# A nanobody against the helical face of an HPt domain

The surface this nanobody covers is mostly helical, with hydrophobic side chains set among charged and polar ones. It belongs to an HPt domain-containing protein from Flavobacteriaceae. Nothing here is measured: all structures and all effects on binding are a model's predictions.

Target: MEQPNLNYVHKLADGNTEFLNQFISIIKSEFPEENETYINAVNAKDNKASAEIVHKLKHKFNILGLEKAYGLAVTYEEQLLKGTYDLHTEFKLILEKITTYLKTI

Starting nanobody: QVQLVESGGGLVQAGGSLRLSCAASGYTFDIYLMGWFRQAPGKEREGVAAMSMIGGGTLYADSVKGRFTISRDKGKNTVYLQMDSLKPEDTATYYCAALALSNDFDLPFQWGQGTQVTVSS

In silico complex, binder last:
Amino acid sequence: MEQPNLNYVHKLADGNTEFLNQFISIIKSEFPEENETYINAVNAKDNKASAEIVHKLKHKFNILGLEKAYGLAVTYEEQLLKGTYDLHTEFKLILEKITTYLKTI
Amino acid sequence: QVQLVESGGGLVQAGGSLRLSCAASGYTFDIYLMGWFRQAPGKEREGVAAMSMIGGGTLYADSVKGRFTISRDKGKNTVYLQMDSLKPEDTATYYCAALALSNDFDLPFQWGQGTQVTVSS
């Protein structure tokens, strides 16, 4: 089971501690709002809003090294545009894993 | 491949202003982050300002807060750095940088060629 990590963020920062901390700060600032937006869009069964927020969230999966989660998000985005919510439970578990991880960094 | 083209550099007296621009062009990838870095001769490259193209959040180095403003054009992958109250210590080559997302999971950080900013006392 893959785990969120900062391996990619460290490569981007290339040893620049100030840039690293600022990038982590952006991730920590954006994710809780995106998570809330996802829950609200899914509860409203708003297909377009749900797909749009999943599109944004997969960027966080990429940056946090979650390759399998990213692949699932690509599929889920397409399903949401068609009104299919079958991956919701699995997607929500990924978001909870990220929430917990971000508290530790 | 994303190409980054900077413009707006030049020679300016201390206290003056310059506006840098950076346009990203190339293939259709989502750009997550765009920002500005600078490097003076004999010094390490340092981050100056960055903007999330997703959420619009901005970051600034402490040395430029209150003097520099990063902004963007809606619907385009173009960012600007408005540099006010310039000081001789702001003299450097300024590089635009972009983090482009792709479905391949590979997330290369792209750099421009740089534009020179020289602030005379």

Residues are numbered sequentially along each chain, not by an antibody scheme. Every mutation is in the nanobody, and each variant is built from the running best and compared with it.

## CDR3 around target His59 and Asn62

What comes of mutating Leu101, which rests against target His59, to Pro? Predicted binding is about the same, and the starting design stays. Proline only grazes target His59 and Asn62, and the neighbouring Ser102 loses its backbone hydrogen bond to target Tyr70. A new bond from framework Asp62 to target Glu18 may compensate.

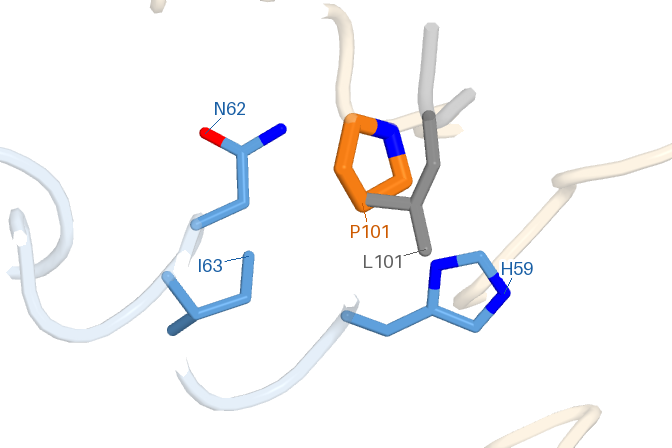
Leu101 to Pro near target His59, Asn62 and Ile63, with the old side chain gray, the new one orange and target residues blue. In every panel, a dashed line is a polar contact in that particular model; the discussion ignores those that don't recur across predictions.

Asp106 has no stable contact with the target, so what does Asp106 to Gly do? This variant is expected to be a stronger binder and becomes the running best. Gly106 makes a backbone hydrogen bond to target Asn62, probably because glycine lets the loop bend into position.

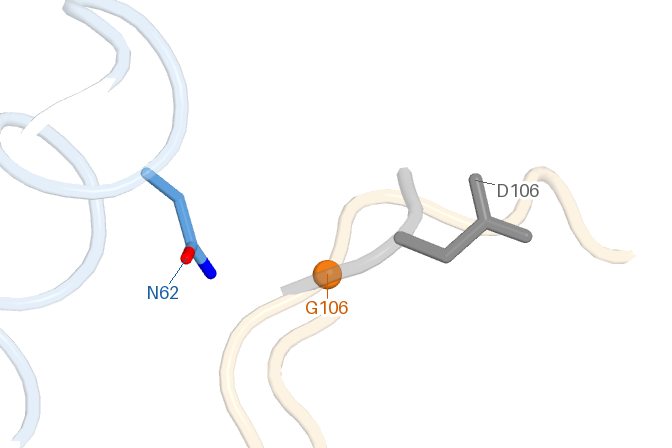
Asp106 to Gly beside target Asn62.

Phe105 lies against target Asn62, Gly65, Leu66, Glu67 and Tyr70. How does Phe105 to Tyr fare? Predicted binding is much weaker. The ring loses target Leu66, and Leu101 loses target Lys58 and Tyr70. The site seems to fit phenylalanine too closely to accept an added hydroxyl.

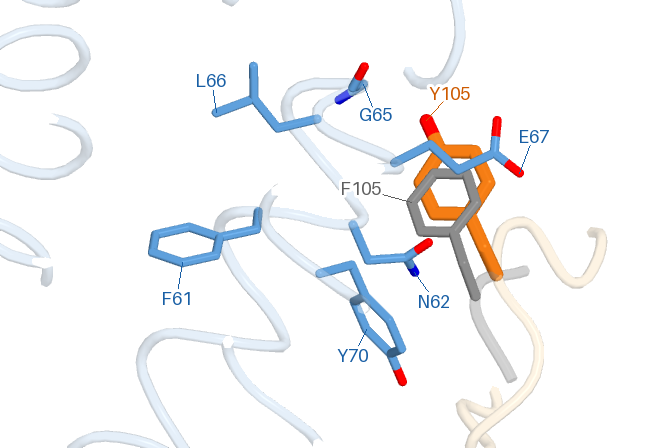
Phe105 to Tyr among target Phe61, Asn62, Gly65, Leu66, Glu67 and Tyr70.

## CDR1 and CDR3 from target His55 to Tyr8

What about Ile31 to Thr with Leu101 to Val, where Ile31 grazes target His59 and Leu101 contacts target Lys58, His59 and Tyr70? The pair is expected to be a much weaker binder. Thr31 makes no lasting contact and Val101 keeps only His59. Valine's shorter reach may matter, though either mutation could be responsible.

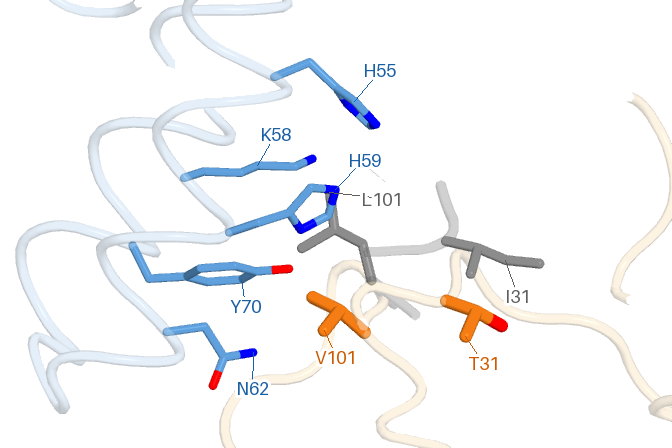
Leu101 to Val and Ile31 to Thr, with target His55, Lys58, His59 and Tyr70.

Phe29 brushes target His55, while Leu107 meets target Tyr8, Asn62 and Ile63. What follows from Phe29 to Ser with Leu107 to Pro? Predicted binding is stronger, and both mutations join the running best. Ser29 has no stable contact, and Pro107 keeps only the backbone hydrogen bond to Tyr8. Contacts do not explain the gain, though proline may stiffen the loop usefully.

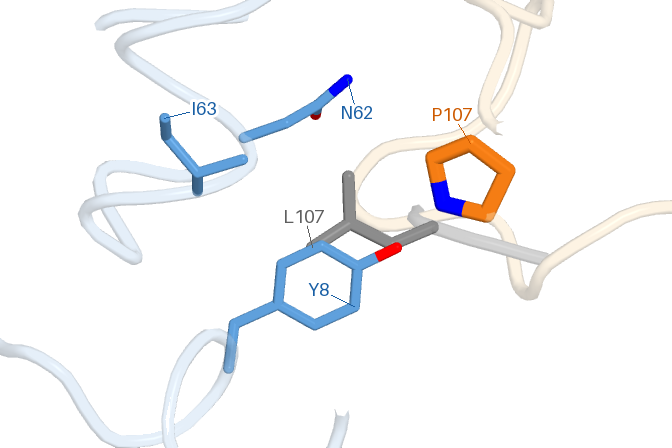
Leu107 to Pro near target Tyr8, Asn62 and Ile63.

## CDR2 and its neighbours around target Glu30

Ile54 sits against target Glu30 and His59, and Leu101 now against target His55, Lys58 and His59. What happens with Ile54 to Ser and Leu101 to Pro? Predicted binding is much weaker. Ser54 hydrogen-bonds to target Glu34, but Pro101 makes no lasting contact. In this design, one polar bond apparently cannot replace the packing of both side chains.

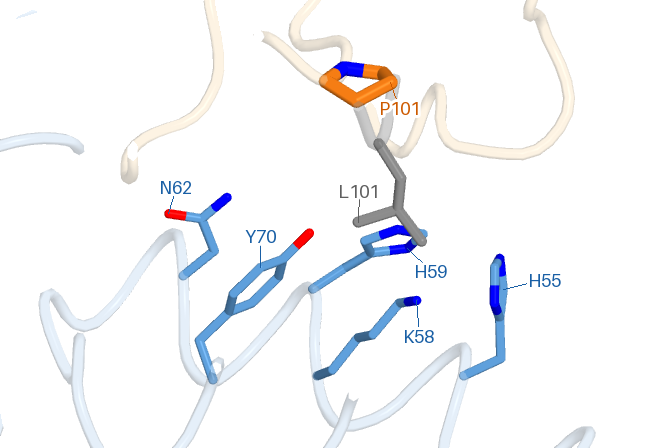
Leu101 to Pro near target His55, Lys58 and His59.

What if Gly55, whose backbone bonds to target Glu30, becomes Arg, and Leu101, beside target His59, becomes His? The variant is expected to be a much weaker binder. No reliable complex emerges, so there are no contacts to interpret. Arginine might crowd the turn, or histidine might pack poorly.

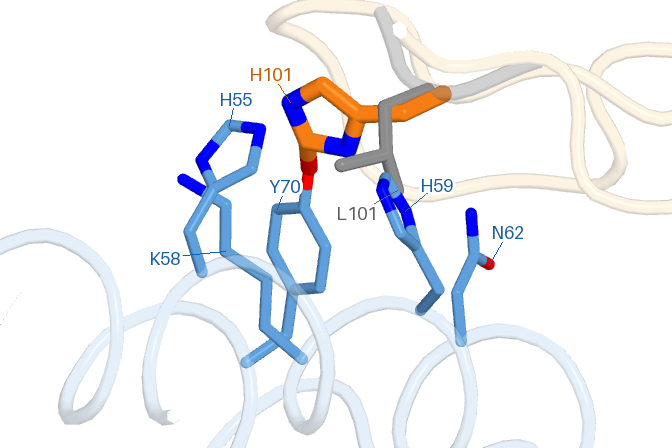
Leu101 to His near target His55, Lys58 and His59.

Tyr32 hydrogen-bonds to target Glu30 and Lys60 and lies against target Phe23, His59 and Ile63, while Gly57 skims target Ile26. How do Tyr32 to Thr and Gly57 to Pro fare together? Predicted binding is far weaker, and the nanobody's placement is again uncertain. Threonine probably cannot fill the ring's space, and proline may distort CDR2.

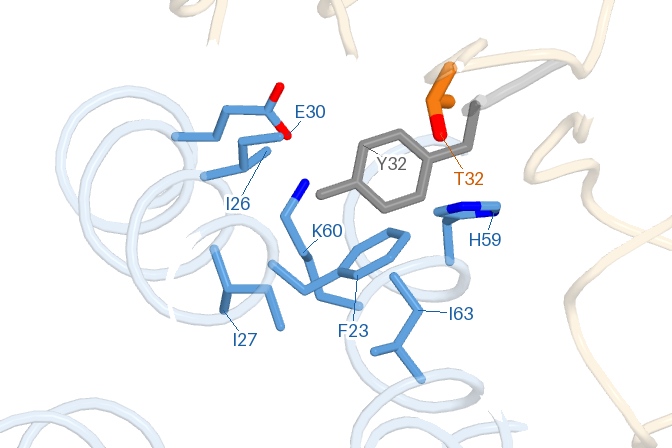
Tyr32 to Thr among target Phe23, Glu30, His59, Lys60 and Ile63.

## Around target His59 and Tyr8

What does Gly57 to Ser do alongside Leu101 to Pro, given their contacts with target Ile26 and with target His55, Lys58 and His59, respectively? The result is expected to be a much weaker binder. Ser57 has no stable contact and Pro101 retains only His59. Backbone bonds to target Glu30 and Tyr8 disappear, suggesting that both loops shift.

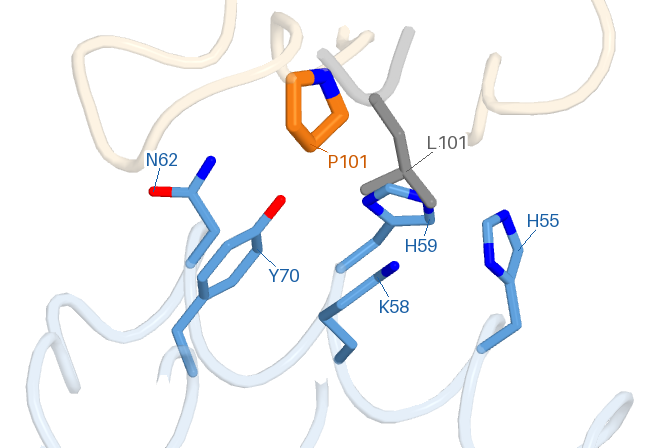
Leu101 to Pro beside target His55, Lys58, His59 and Asn62.

Asp30 hydrogen-bonds to target His55 and, through its backbone, His59, while Pro107's backbone bonds to target Tyr8. What if both become Ser? Predicted binding is weaker. Ser107 keeps its bond, but Ser30 only grazes His59, and Gly106 loses its bond to target Asn62. The missing hydrogen bonds are a plausible cause.

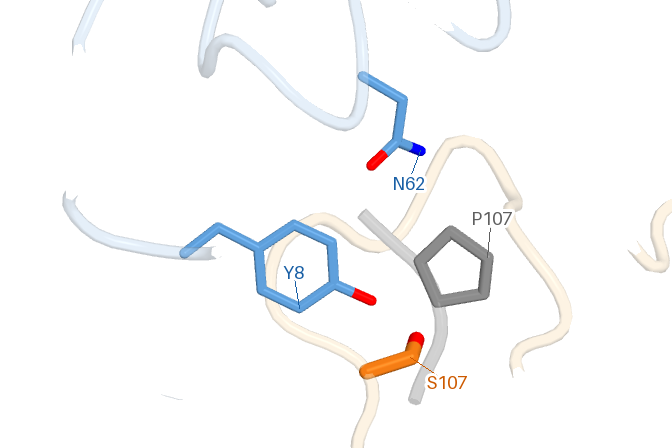
Pro107 to Ser near target Tyr8 and Asn62.

What does Leu101 to Pro do alone, now that the leucine spans target His55, Lys58 and His59? Predicted binding is much weaker. Proline packs only against target Asn62, and Pro107 loses its bond to target Tyr8. The starting design tolerated this mutation, so its cost seems to depend on the rest of the design.

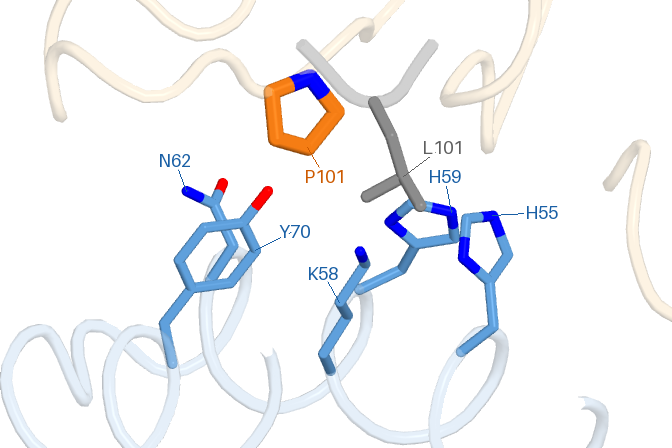
Leu101 to Pro with target His55, Lys58, His59, Asn62 and Tyr70.

Pro108 makes no lasting contact, and Phe109 rests on target Leu12. What comes of Pro108 to Asn with Phe109 to Trp? The pair is expected to be a stronger binder and enters the running best. Asn108 stays clear of the target, Trp109 keeps Leu12, and framework Lys65 gains a salt bridge to target Glu18, although Pro107's bond to target Tyr8 goes. The larger ring may cover Leu12 better, but neither mutation is tested alone.

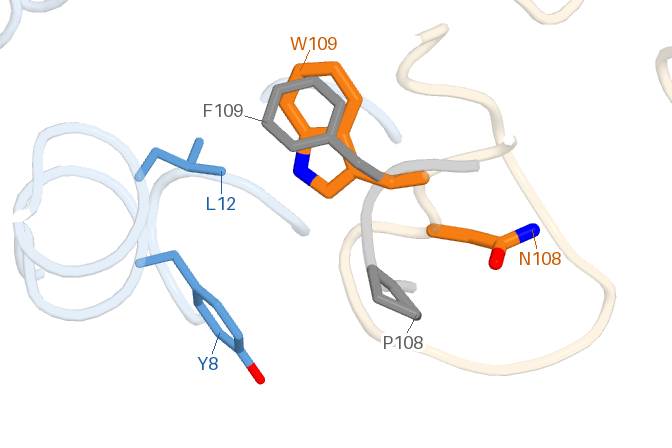
Phe109 to Trp and Pro108 to Asn near target Tyr8 and Leu12.

On this background, what do Ile54 to Ser and Leu101 to Pro do, with Ile54 against target Glu30 and Leu101 against target His55, Lys58 and His59? Predicted binding is essentially unchanged, so the running best stays. Ser54 bonds to target Glu34, Pro101 meets target Asn62, and Leu99 gains target Leu12 and Phe23. This rearrangement may offset losses that the earlier design could not absorb.

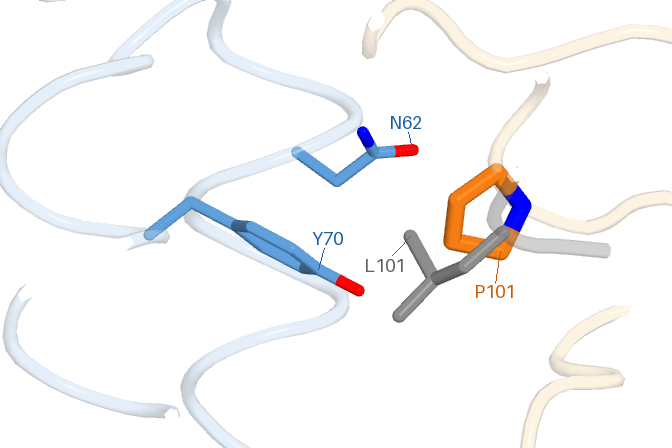
Leu101 to Pro near target Asn62 and Tyr70, with the old binder laid onto the new pose.

## Around target Ile63 and Tyr70

Leu99 lightly touches target His59 and Ile63. How does Leu99 to Phe fare? It is expected to be a weaker binder. The ring does settle against Ile63, so the contacts offer no explanation, though its bulk could strain the loop.

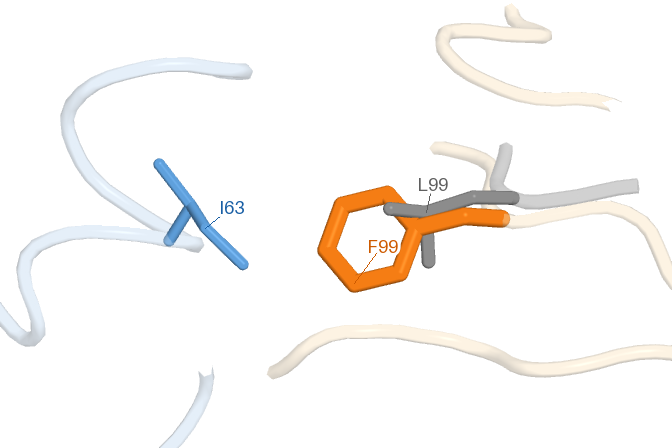
Leu99 to Phe beside target Ile63.

What about Thr58 to Ser, at a light contact with target Gln22 and Ile26, plus Leu101 to Phe, against target His55, Lys58 and His59? Predicted binding is weaker. Ser58 behaves much like threonine, while Phe101 trades His55 and Lys58 for target Asn62. Tyr32 loses its bond to target Lys60, perhaps displaced by the new ring.

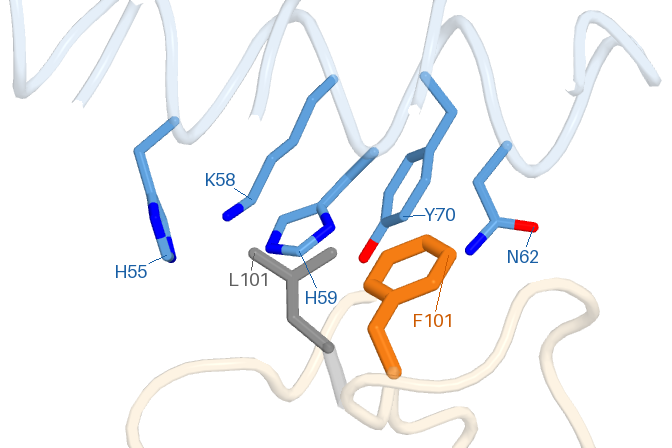
Leu101 to Phe near target His55, Lys58, His59 and Asn62.

Ile31 grazes target His59, and Tyr32 bonds to target Glu30 and Lys60 while lying against His59 and Ile63. What follows from Ile31 to Val with Tyr32 to Trp? Predicted binding holds about level, and neither is kept. Val31 still grazes His59. Trp32 keeps the Glu30 bond and adds packing with target Phe23 and Ile27, which may balance the lost Lys60 bond.

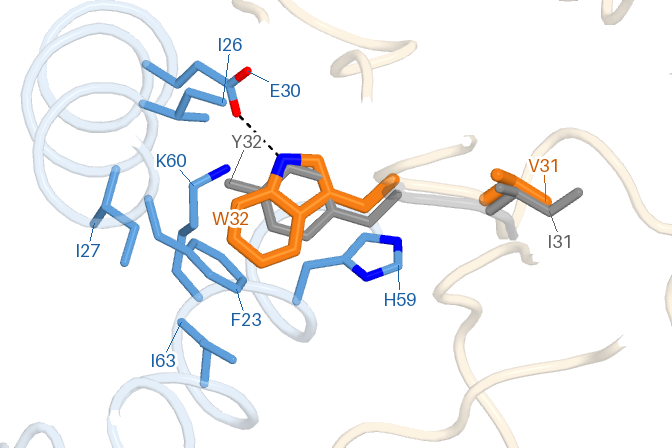
Tyr32 to Trp and Ile31 to Val, with target Phe23, Ile27, Glu30, His59 and Lys60.

Phe105 occupies its site between target Asn62 and Tyr70, and Pro107 leans on target Tyr8 and Asn62. What happens with Phe105 to Tyr and Pro107 to Arg? The variant is expected to be a far weaker binder. Arg107 adds hydrogen bonds to Asn62, but Tyr105 touches only target Glu67. Tyrosine is the likelier cause, given its earlier result alone.

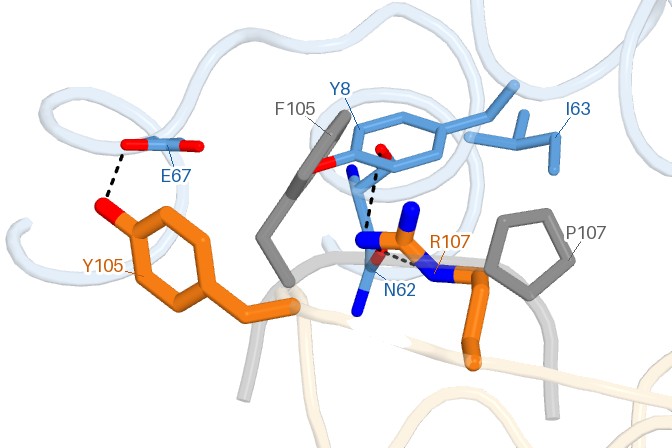
Phe105 to Tyr and Pro107 to Arg near target Tyr8, Asn62 and Glu67, with the old binder laid onto the new pose.

And what does Phe105 to Met do at that same site? Predicted binding is weaker. Met105 makes no stable contact, suggesting that hydrophobicity is not enough without the flat, rigid ring.

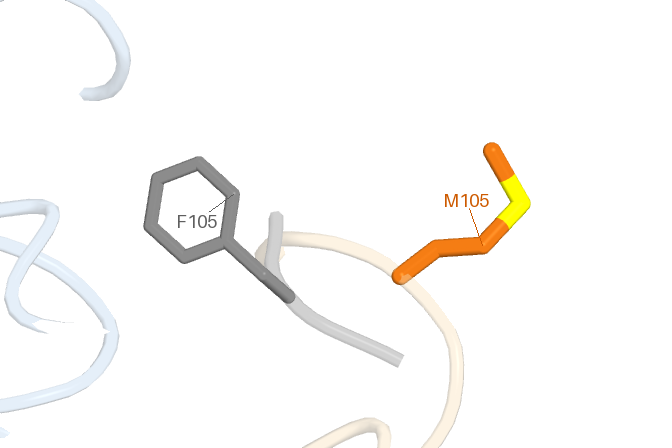
Phe105 to Met, with the old binder laid onto the new pose and no target residue close enough to draw.

Tyr32 bridges target Glu30 and Lys60, and Gly55's backbone also bonds to Glu30. What comes of Tyr32 to Ser with Gly55 to Ala? Predicted binding is much weaker. Ser32 reaches only target His59, and Ala55 touches Glu30 without bonding to it. Losing both bonds to Glu30, along with the ring's packing, probably accounts for this.

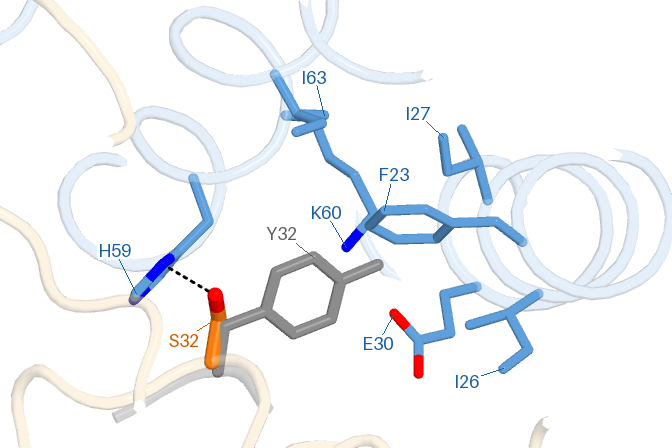
Tyr32 to Ser among target Phe23, Glu30, His59, Lys60 and Ile63.

## The whole interface

The best design carries Phe29 to Ser, Asp106 to Gly, Leu107 to Pro, Pro108 to Asn and Phe109 to Trp. It is expected to be a much stronger binder than the start, and its interface is modelled with confidence.

Final nanobody: QVQLVESGGGLVQAGGSLRLSCAASGYTSDIYLMGWFRQAPGKEREGVAAMSMIGGGTLYADSVKGRFTISRDKGKNTVYLQMDSLKPEDTATYYCAALALSNDFGPNWQWGQGTQVTVSS

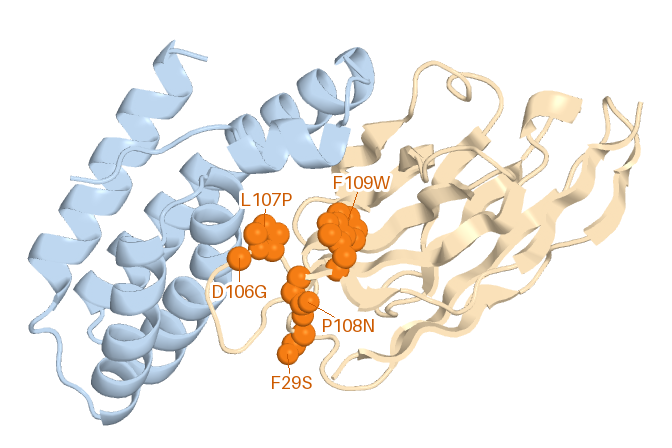
The final complex, with the target pale blue, the binder pale orange and side chains that differ from the start as orange spheres.

What does this target want from a binder? The predictions favor phenylalanine at nanobody position 105, between target Asn62 and Tyr70, and glycine at 106, bonding to Asn62. At 32 they favor a large aromatic that can hydrogen-bond to target Glu30, which the nanobody's Ser52 and Gly55 also hold. Leucine at 101 is the most dependable choice against target His55, Lys58 and His59, while proline there depends on context. Asp30 beside target His55, Pro107 by target Tyr8 and Trp109 on target Leu12 are also favored, though each is varied only in pairs.

The predictions argue against tyrosine or methionine at 105 and phenylalanine at 99. On the less certain evidence of paired mutations, they also discourage small side chains at 32 and replacing Gly55 or Gly57.